# Nanobody substitutions against a clostridial ACT domain-containing protein

The target is an ACT domain-containing protein from Clostridia.

Target sequence, possibly a single domain of the protein: MDINLYANLNQGIDSFLRVATTLRRKEITIKSISMITDNYKNTGMRLTIDEEETSVQEVINYMNKLYDVRDIEAQ

Starting nanobody binder, numbered sequentially along the chain: QLQLVESGGGLVQAGGSMRLSCAASGSSSNDVMGWHRQAPGKQRELVAAIVGGGSEYDDSVKGRFTISRDNTKNTVYLQMNSLKVEDTAVYYCARIEIDGGSLKYYWGQGTQVTVSS

Predicted complex (target, then binder):
């Protein structure tokens, strides 16, 4: 089953890349990832993972260690 | 050992199209890859990144450029449409990693793209 994670990013595309490279270094398979940027320079992201291959809580823990990633929510 | 070899650059008229290729030997489908460009007198800037099943673009190229990956050939592409003179630059393929919280880039040799009016 696919699980979506959402987060707010403090540093735009740099934060986006930091999440992606961190998860890749931990060998986590990313099914999809996208950035959401509004006209006021607020930036968020959506990440899709397969919960049967990857612990959702482990991914949340990795993302929480990044200084520029906030408000991580699973749906 | 990772090697990045760009190809496909050259001269094109404004409004035209061009496709760049980056052969990324030693890489995997989960690698974070990107295209950057450096215009004369300017700093190298991100154009597009491909990340797993997603891609993101600099605002200046959204809707005109498309990054894609063929995992069976370990090749990343940049399709450039509706080219403008302002797109003239050396285009670099990159593998992007993280080291101690900082992004780290492994660059190819670059390929020149020149857009004439």
């Amino acid at each position: 089953m696919d699980i979506n994670l959402y987060a707010n990013l403090n540093q735009g595309i740099d934060s986006f890349l930091r999440v992606a490279t961190t998860l890749r270094r931990k060998e986590i398979t990313i099914k999809s990832i996208s950035m959401i940027t509004d006209n006021y320079k607020n930036t968020g992201m959506r990440l899709t993972i397969d919960e049967e291959e990857t612990s959702v809580q482990e991914v949340i823990n990795y993302m929480n260690k990044l200084y520029d990633v906030r408000d991580i929510e699973a749906q | 050992q990772l090697q990045l070899v760009e190809s496909g650059g050259g001269l094109v008229q404004a409004g035209g199209s061009m496709r760049l290729s980056c052969a990324a030997s030693g890489s995997s489908s989960n690698d974070v890859m990107g295209w950057h460009r450096q215009a004369p007198g300017k700093q190298r800037e991100l154009v597009a990144a491909i990340v797993g099943g997603g891609s993101e673009y600099d605002d200046s190229v959204k809707g005109r450029f498309t990054i894609s990956r063929d995992n069976t050939k370990n090749t990343v592409y940049l399709q450039m449409n509706s080219l403008k003179v302002e797109d003239t630059a050396v285009y670099y393929c990159a593998r992007i990693e993280i080291d101690g919280g900082s992004l780290k880039y492994y660059w190819g040799q670059g390929t020149q793209v020149t857009v004439s009016s």

All structures here are computed models, and every binding outcome is a prediction drawn from them, not a measurement.

## Leu103His

The Leu103His form of the binder is predicted to grip the target less tightly. In the starting design, Leu103 of the binder's CDR3 loop rests against Asp14, Leu17 and Arg18 on a target helix. With histidine, the model finds no reliable binding position, perhaps because a polar ring replaces leucine's hydrophobic surface poorly. The starting sequence remains the working design.

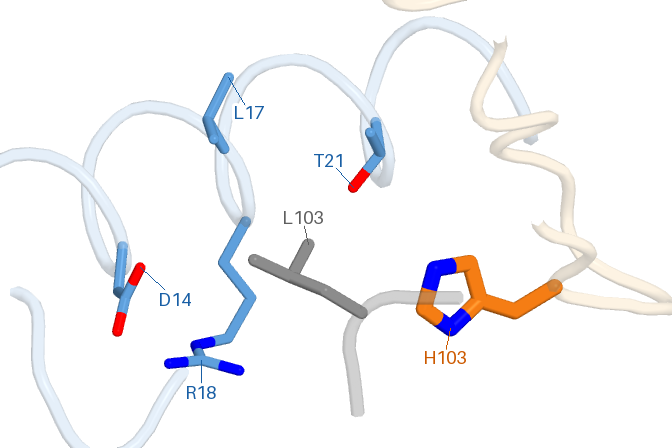
Leu103His laid onto the earlier pose, with the old side chain gray, the new one orange, and target Asp14, Leu17, Arg18 and Thr21 blue. The close-ups each come from a single predicted structure, whose polar contacts are dashed; a bond that most other predictions lack is treated as absent in the text.

## Val32His

With Val32His in CDR1, the binder's predicted affinity falls. Valine sits against target Ala20 and Thr21, whereas the histidine variant cannot be placed with confidence. A larger, more polar side chain probably fits badly so close to the helix, and valine stays.

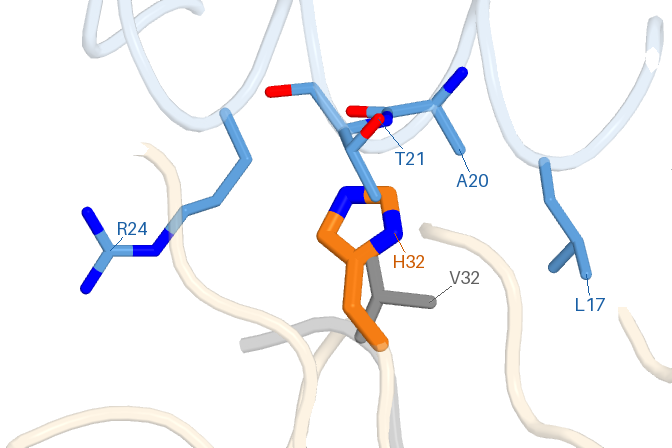
Val32His laid onto the earlier pose, beside target Leu17, Ala20, Thr21 and Arg24.

## Ile98Gln

For the Ile98Gln variant, the computed affinity improves. In CDR3, isoleucine lies against target Arg18, Thr21 and Arg25. Glutamine keeps the first two contacts, gives up the third and forms a hydrogen bond to target Thr22, while binder Ser28 gains one to target Arg24. An amide seems to suit this polar patch better than a pure hydrocarbon does. Gln98 enters the working design.

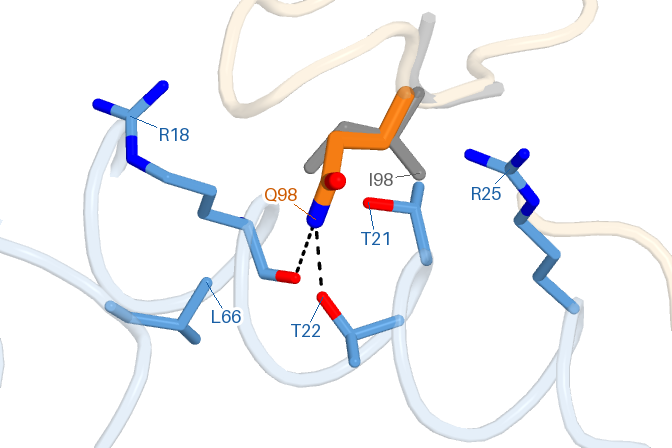
Ile98Gln among target Arg18, Thr21, Thr22, Arg25 and Leu66.

## Leu103Ala

Variant Leu103Ala, modeled against the target, shows a large loss in affinity. The working design's leucine covers target Asp14 and Leu17, and trimming it to a methyl group leaves no dependable complex. Alanine is nonpolar too, so the position appears to need bulk as well as hydrophobicity. Leucine is retained.

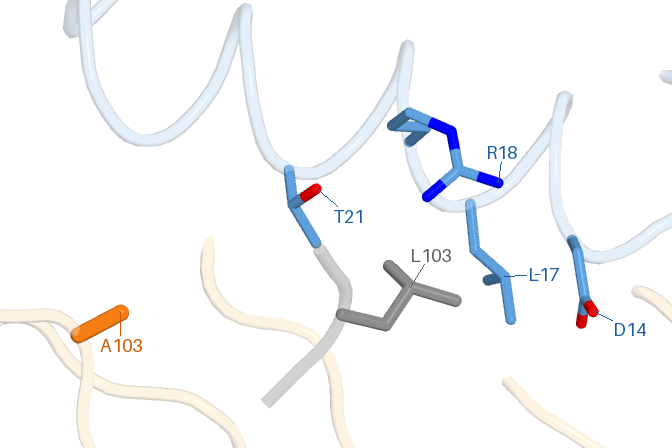
Leu103Ala superimposed on the earlier pose, with target Asp14, Leu17, Arg18 and Thr21.

## Glu97Lys

The Glu97Lys form is expected to hold the target less tightly. Both side chains at this CDR3 position only graze target Thr21, and the decline comes even though binder Gln98 gains a hydrogen bond to that threonine. The contacts do not explain the result, though added positive charge may be unwelcome near an arginine-rich helix. Lysine is not kept.

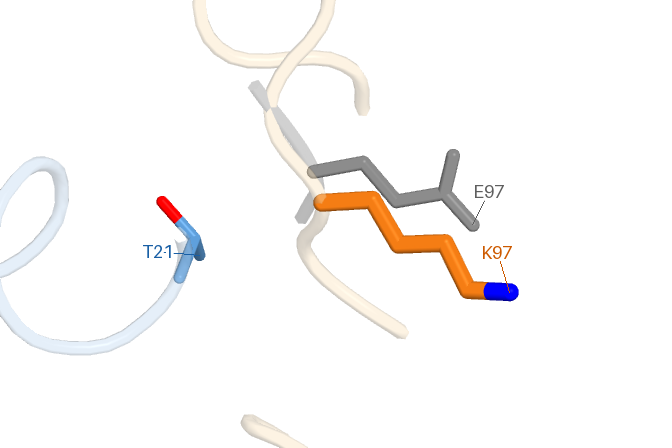
Glu97Lys next to target Thr21.

## Ile96Lys

When Ile96Lys modifies the binder, predicted affinity falls sharply. Ile96, in CDR3, makes a hydrophobic contact with target Leu17, and the lysine variant has no well-defined placement. The likely cost is a charged group confined against a nonpolar surface. The working design keeps isoleucine.

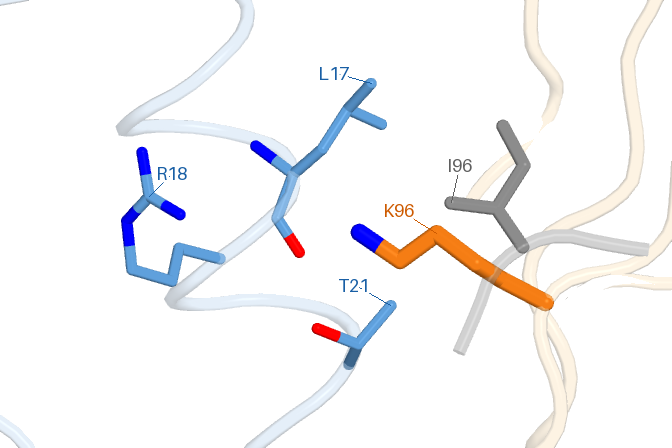
Ile96Lys laid onto the earlier pose, near target Leu17, Arg18 and Thr21.

## Leu103Asp

For Leu103Asp, the modeled affinity declines steeply. Leucine's packing against target Asp14 and Leu17 gives way to an uncertain binding arrangement. Aspartate removes hydrophobic surface and would bring a negative charge close to Asp14. Together with histidine and alanine, it points to a need for a sizable nonpolar side chain, and Leu103 stays.

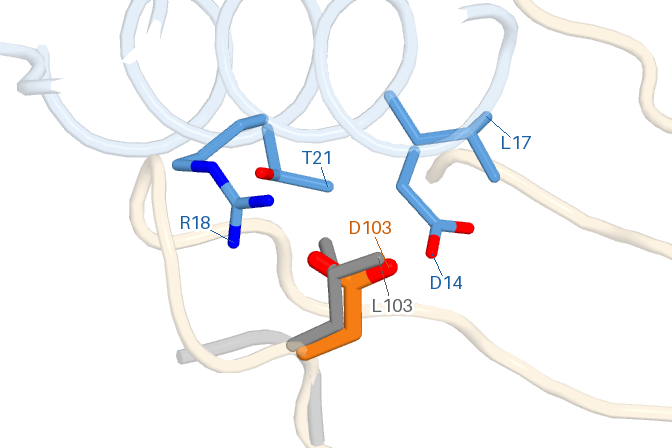
Leu103Asp overlaid on the earlier pose, with target Asp14, Leu17, Arg18 and Thr21.

## Glu56Ile

Variant Glu56Ile shows essentially no change in predicted affinity. Glu56, in CDR2, lies against target Phe16 and Met35 and hydrogen-bonds to the Met35 backbone. Isoleucine keeps both packing contacts without that bond, and binder Gln98 gains a hydrogen bond to target Thr21. The backbone bond therefore looks replaceable when the packing survives. With no clear advantage to the substitution, glutamate remains.

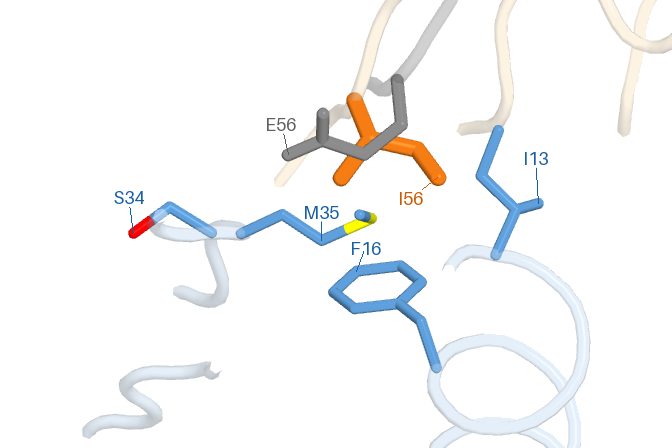
Glu56Ile with target Ile13, Phe16, Ser34 and Met35.

## Gln98Trp

The Gln98Trp form is predicted to grip far less tightly. Glutamine fits against target Arg18 and Thr21 while bonding to Thr22, but tryptophan yields no trustworthy pose. Its large, rigid ring probably cannot reproduce the amide's fit, and the working design keeps Gln98.

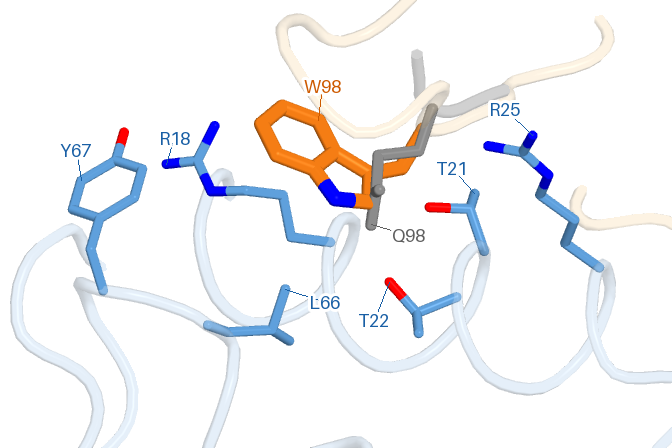
Gln98Trp among target Arg18, Thr21, Thr22, Arg25, Leu66 and Tyr67.

## Glu56Asp

With Glu56Asp, the binder's computed affinity drops sharply. Glutamate reaches target Phe16 and Met35, including the latter's backbone, whereas the aspartate variant does not settle convincingly on the target. Since isoleucine is tolerated, negative charge is unlikely to be what matters. Aspartate, one methylene shorter, may offer too little nonpolar surface and put its charge where packing is needed. It is set aside.

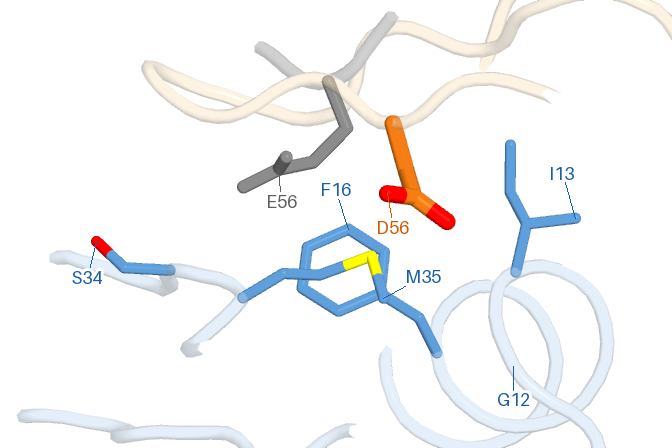
Glu56Asp beside target Gly12, Ile13, Phe16, Ser34 and Met35.

## Gln98Tyr

For the Gln98Tyr variant, predicted affinity declines by a wide margin. Glutamine's contacts with target Arg18, Thr21 and Thr22 give way to a complex too uncertain to interpret. As with tryptophan, an aromatic ring seems a poor substitute for a flexible amide, even when it carries a hydrogen-bonding group. Glutamine stays.

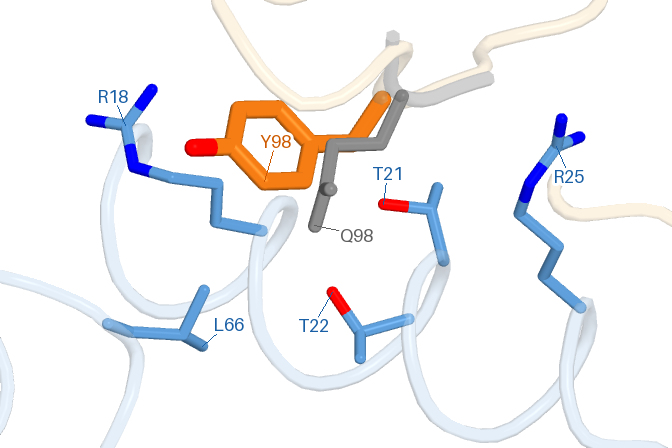
Gln98Tyr with target Arg18, Thr21, Thr22, Arg25 and Leu66.

## Gly101Asp

Variant Gly101Asp registers a loss in modeled affinity. The backbone at this CDR3 position hydrogen-bonds to target Arg18 both before and after, and binder Gln98 adds packing against target Thr22, so the contacts do not account for the loss. No salt bridge to Arg18 appears, and the loop may simply favor glycine's backbone freedom. Glycine is retained.

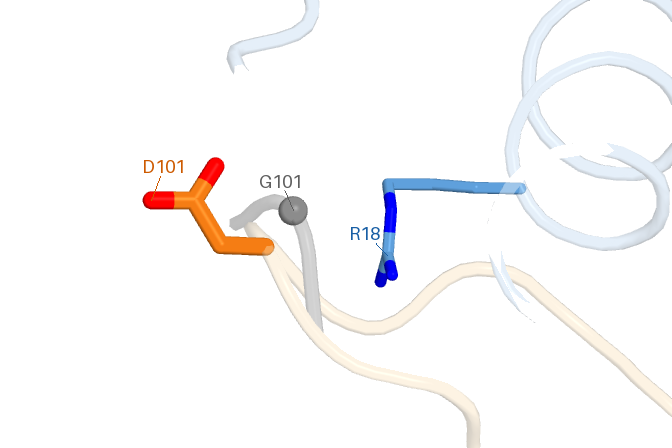
Gly101Asp next to target Arg18.

## Glu97Tyr

The Glu97Tyr form is predicted to grip the target more tightly. Tyrosine, like glutamate, only brushes target Thr21. Elsewhere, binder Gln98 gains a hydrogen bond to Thr21, while binder Ser28 loses its bond to target Arg24 and binder Ile96 its packing against target Leu17.

The same Gln98 bond appears with Glu97Lys, so it cannot explain the gain alone. An indirect effect on the shape of CDR3 is possible. Tyr97 joins Gln98 in the working design.

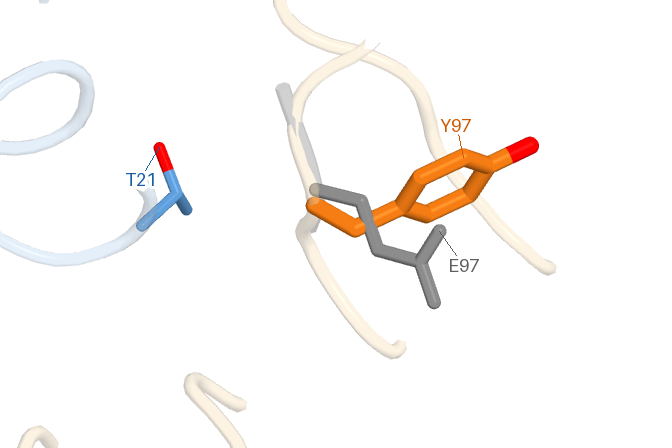
Glu97Tyr beside target Thr21.

## Gly54Val

When Gly54Val is introduced in CDR2, the expected affinity falls. Glycine has only glancing contact with target Ile33, while valine rests against target Ser32. Contacts around target Arg24 also rearrange: binder Asp31 loses its salt bridge, Asn30 trades its packing and backbone hydrogen bond for a side-chain bond, and binder Val32 and Val51 come against the arginine. The added bulk may shift the binder at a cost that the new packing does not repay. Gly54 stays.

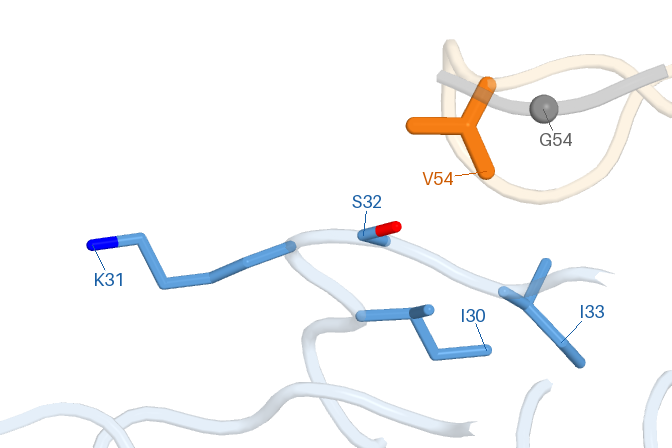
Gly54Val alongside target Ile30, Lys31, Ser32 and Ile33.

## Gln98Tyr in the presence of Tyr97

For Gln98Tyr in this background, computed affinity declines steeply. Gln98 now hydrogen-bonds to target Thr21, Thr22 and the backbone of Arg18. Tyrosine touches all three and target Leu66 but bonds to none, and binder Gly101 loses its backbone bond to Arg18. Broader packing apparently cannot make up for the polar network, so glutamine is kept.

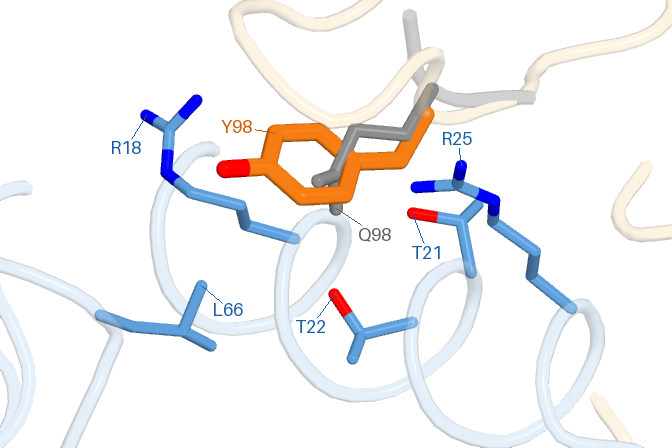
Gln98Tyr among target Arg18, Thr21, Thr22, Arg25 and Leu66.

## Tyr97His

Variant Tyr97His shows a large loss in predicted affinity. Either ring makes only marginal contact with target Thr21. Binder Ile96 regains its packing against target Leu17, but the salt bridge from binder Asp31 to target Arg24 disappears. That loss may contribute, again suggesting that position 97 acts indirectly. Tyrosine remains.

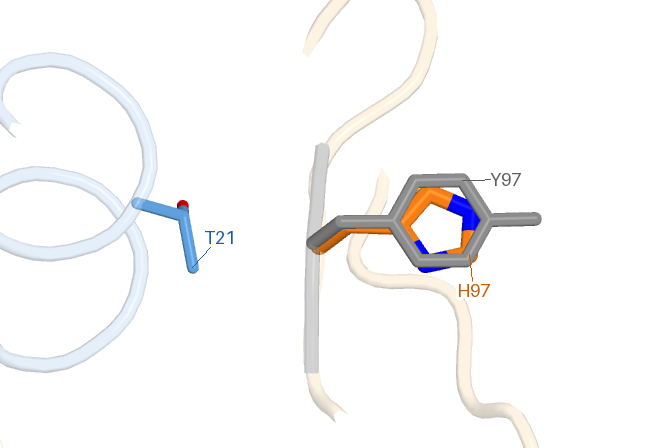
Tyr97His near target Thr21.

## Val32Ala

The Val32Ala form is expected to hold the target far less tightly. Valine contacts target Ala20 and Thr21, whereas alanine scarcely reaches Thr21. Binder Val51 also loses contact with target Ile33, although binder Ile96 returns to target Leu17. With histidine disfavored as well, this site seems to need a side chain of about valine's size, and Val32 stays.

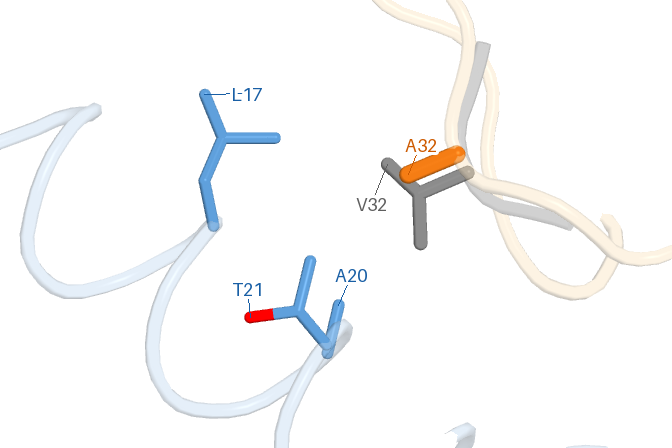
Val32Ala facing target Leu17, Ala20 and Thr21.

## Gly101Thr

With Gly101Thr, the binder's modeled affinity falls. The backbone hydrogen bond to target Arg18 gives way to a faint contact, and binder Leu103 no longer lies against target Asp14. Both threonine and aspartate restrict the backbone more than glycine does, which may be their shared drawback. The working design keeps Gly101.

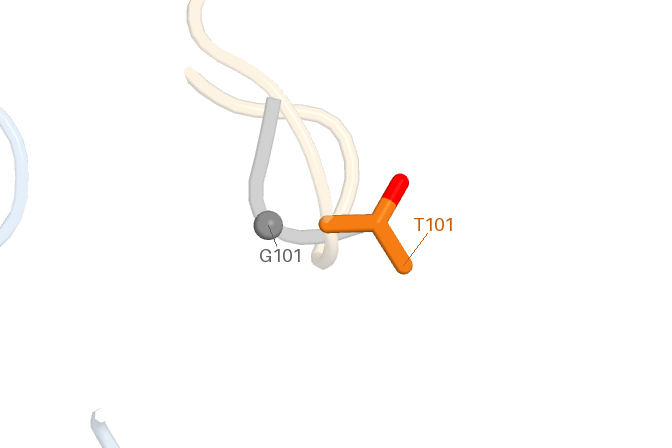
Gly101Thr, with no target residue close enough to be drawn.

## Gly52Ser

For the Gly52Ser variant, predicted affinity improves greatly. Gly52, in CDR2, has no consistent target contact, and serine only skims target Ile30 and Ile33. The neighboring binder Gly53, however, gains a backbone-to-backbone hydrogen bond with Ile33, as binder Val51 gives up its packing there. Serine plausibly steadies the loop in a shape that pairs with the target's strand. Ser52 is carried forward.

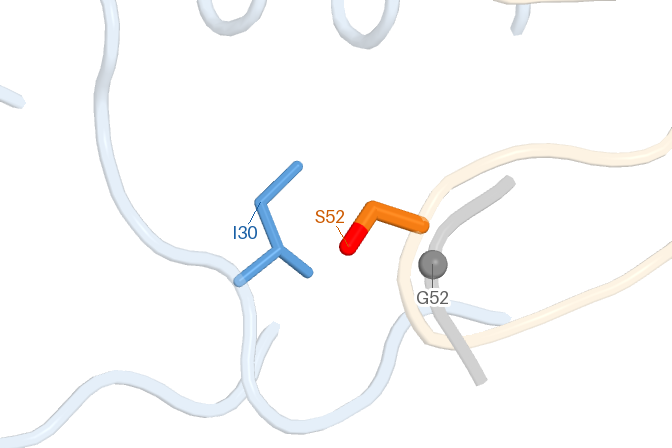
Gly52Ser beside target Ile30.

## Gly52Ser, Glu97Tyr and Ile98Gln together

The best design of the series carries these three substitutions. Its predicted binding is far better than that of the starting design, and its interface is modeled with confidence.

Final sequence: QLQLVESGGGLVQAGGSMRLSCAASGSSSNDVMGWHRQAPGKQRELVAAIVSGGSEYDDSVKGRFTISRDNTKNTVYLQMNSLKVEDTAVYYCARIYQDGGSLKYYWGQGTQVTVSS

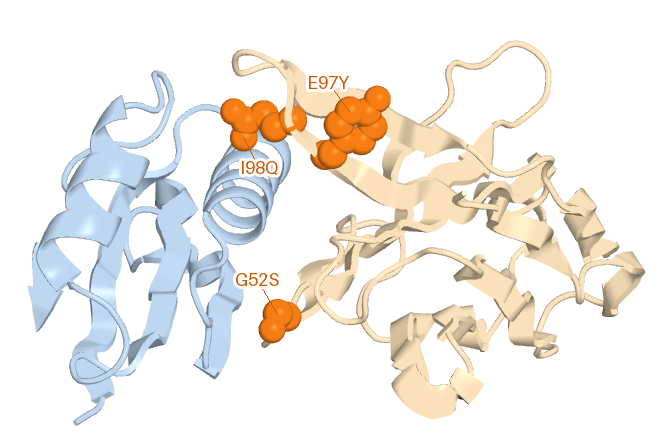
The whole final complex, with the target pale blue, the binder pale orange, and the side chains of binder Ser52, Tyr97 and Gln98 as orange spheres.

## What this target wants from a binder

Along the target helix, the predictions favor closely fitted nonpolar side chains: binder Leu103 against target Asp14 and Leu17, and binder Val32 against target Ala20 and Thr21. Binder Val51 covers target Phe16 and Ala20, and framework Leu46 meets target Ile13, though neither binder position is varied here.

The helix's polar groups appear to want specific partners. A flexible amide at binder position 98 bonds to target Thr21, Thr22 and the Arg18 backbone, and glycine at binder position 101 offers its own backbone to Arg18. Target Arg24 is held by the backbone of binder Asn30 and a salt bridge from Asp31.

At the target strand, the models favor serine at binder position 52, with Gly53 bonded to target Ile33 and glycine kept at 54. Binder position 56 seems to need packing against target Phe16 and Met35, which either glutamate or isoleucine supplies. Tyr97, like Ser52, is preferred despite minimal contact, so residues beside the contact positions deserve attention too.

In the binder, the predictions argue against large aromatics at 98, lysine at 96, lysine or histidine at 97, aspartate at 56 and small or polar residues at 103. They also disfavor alanine or histidine at 32, valine at 54, and aspartate or threonine at 101.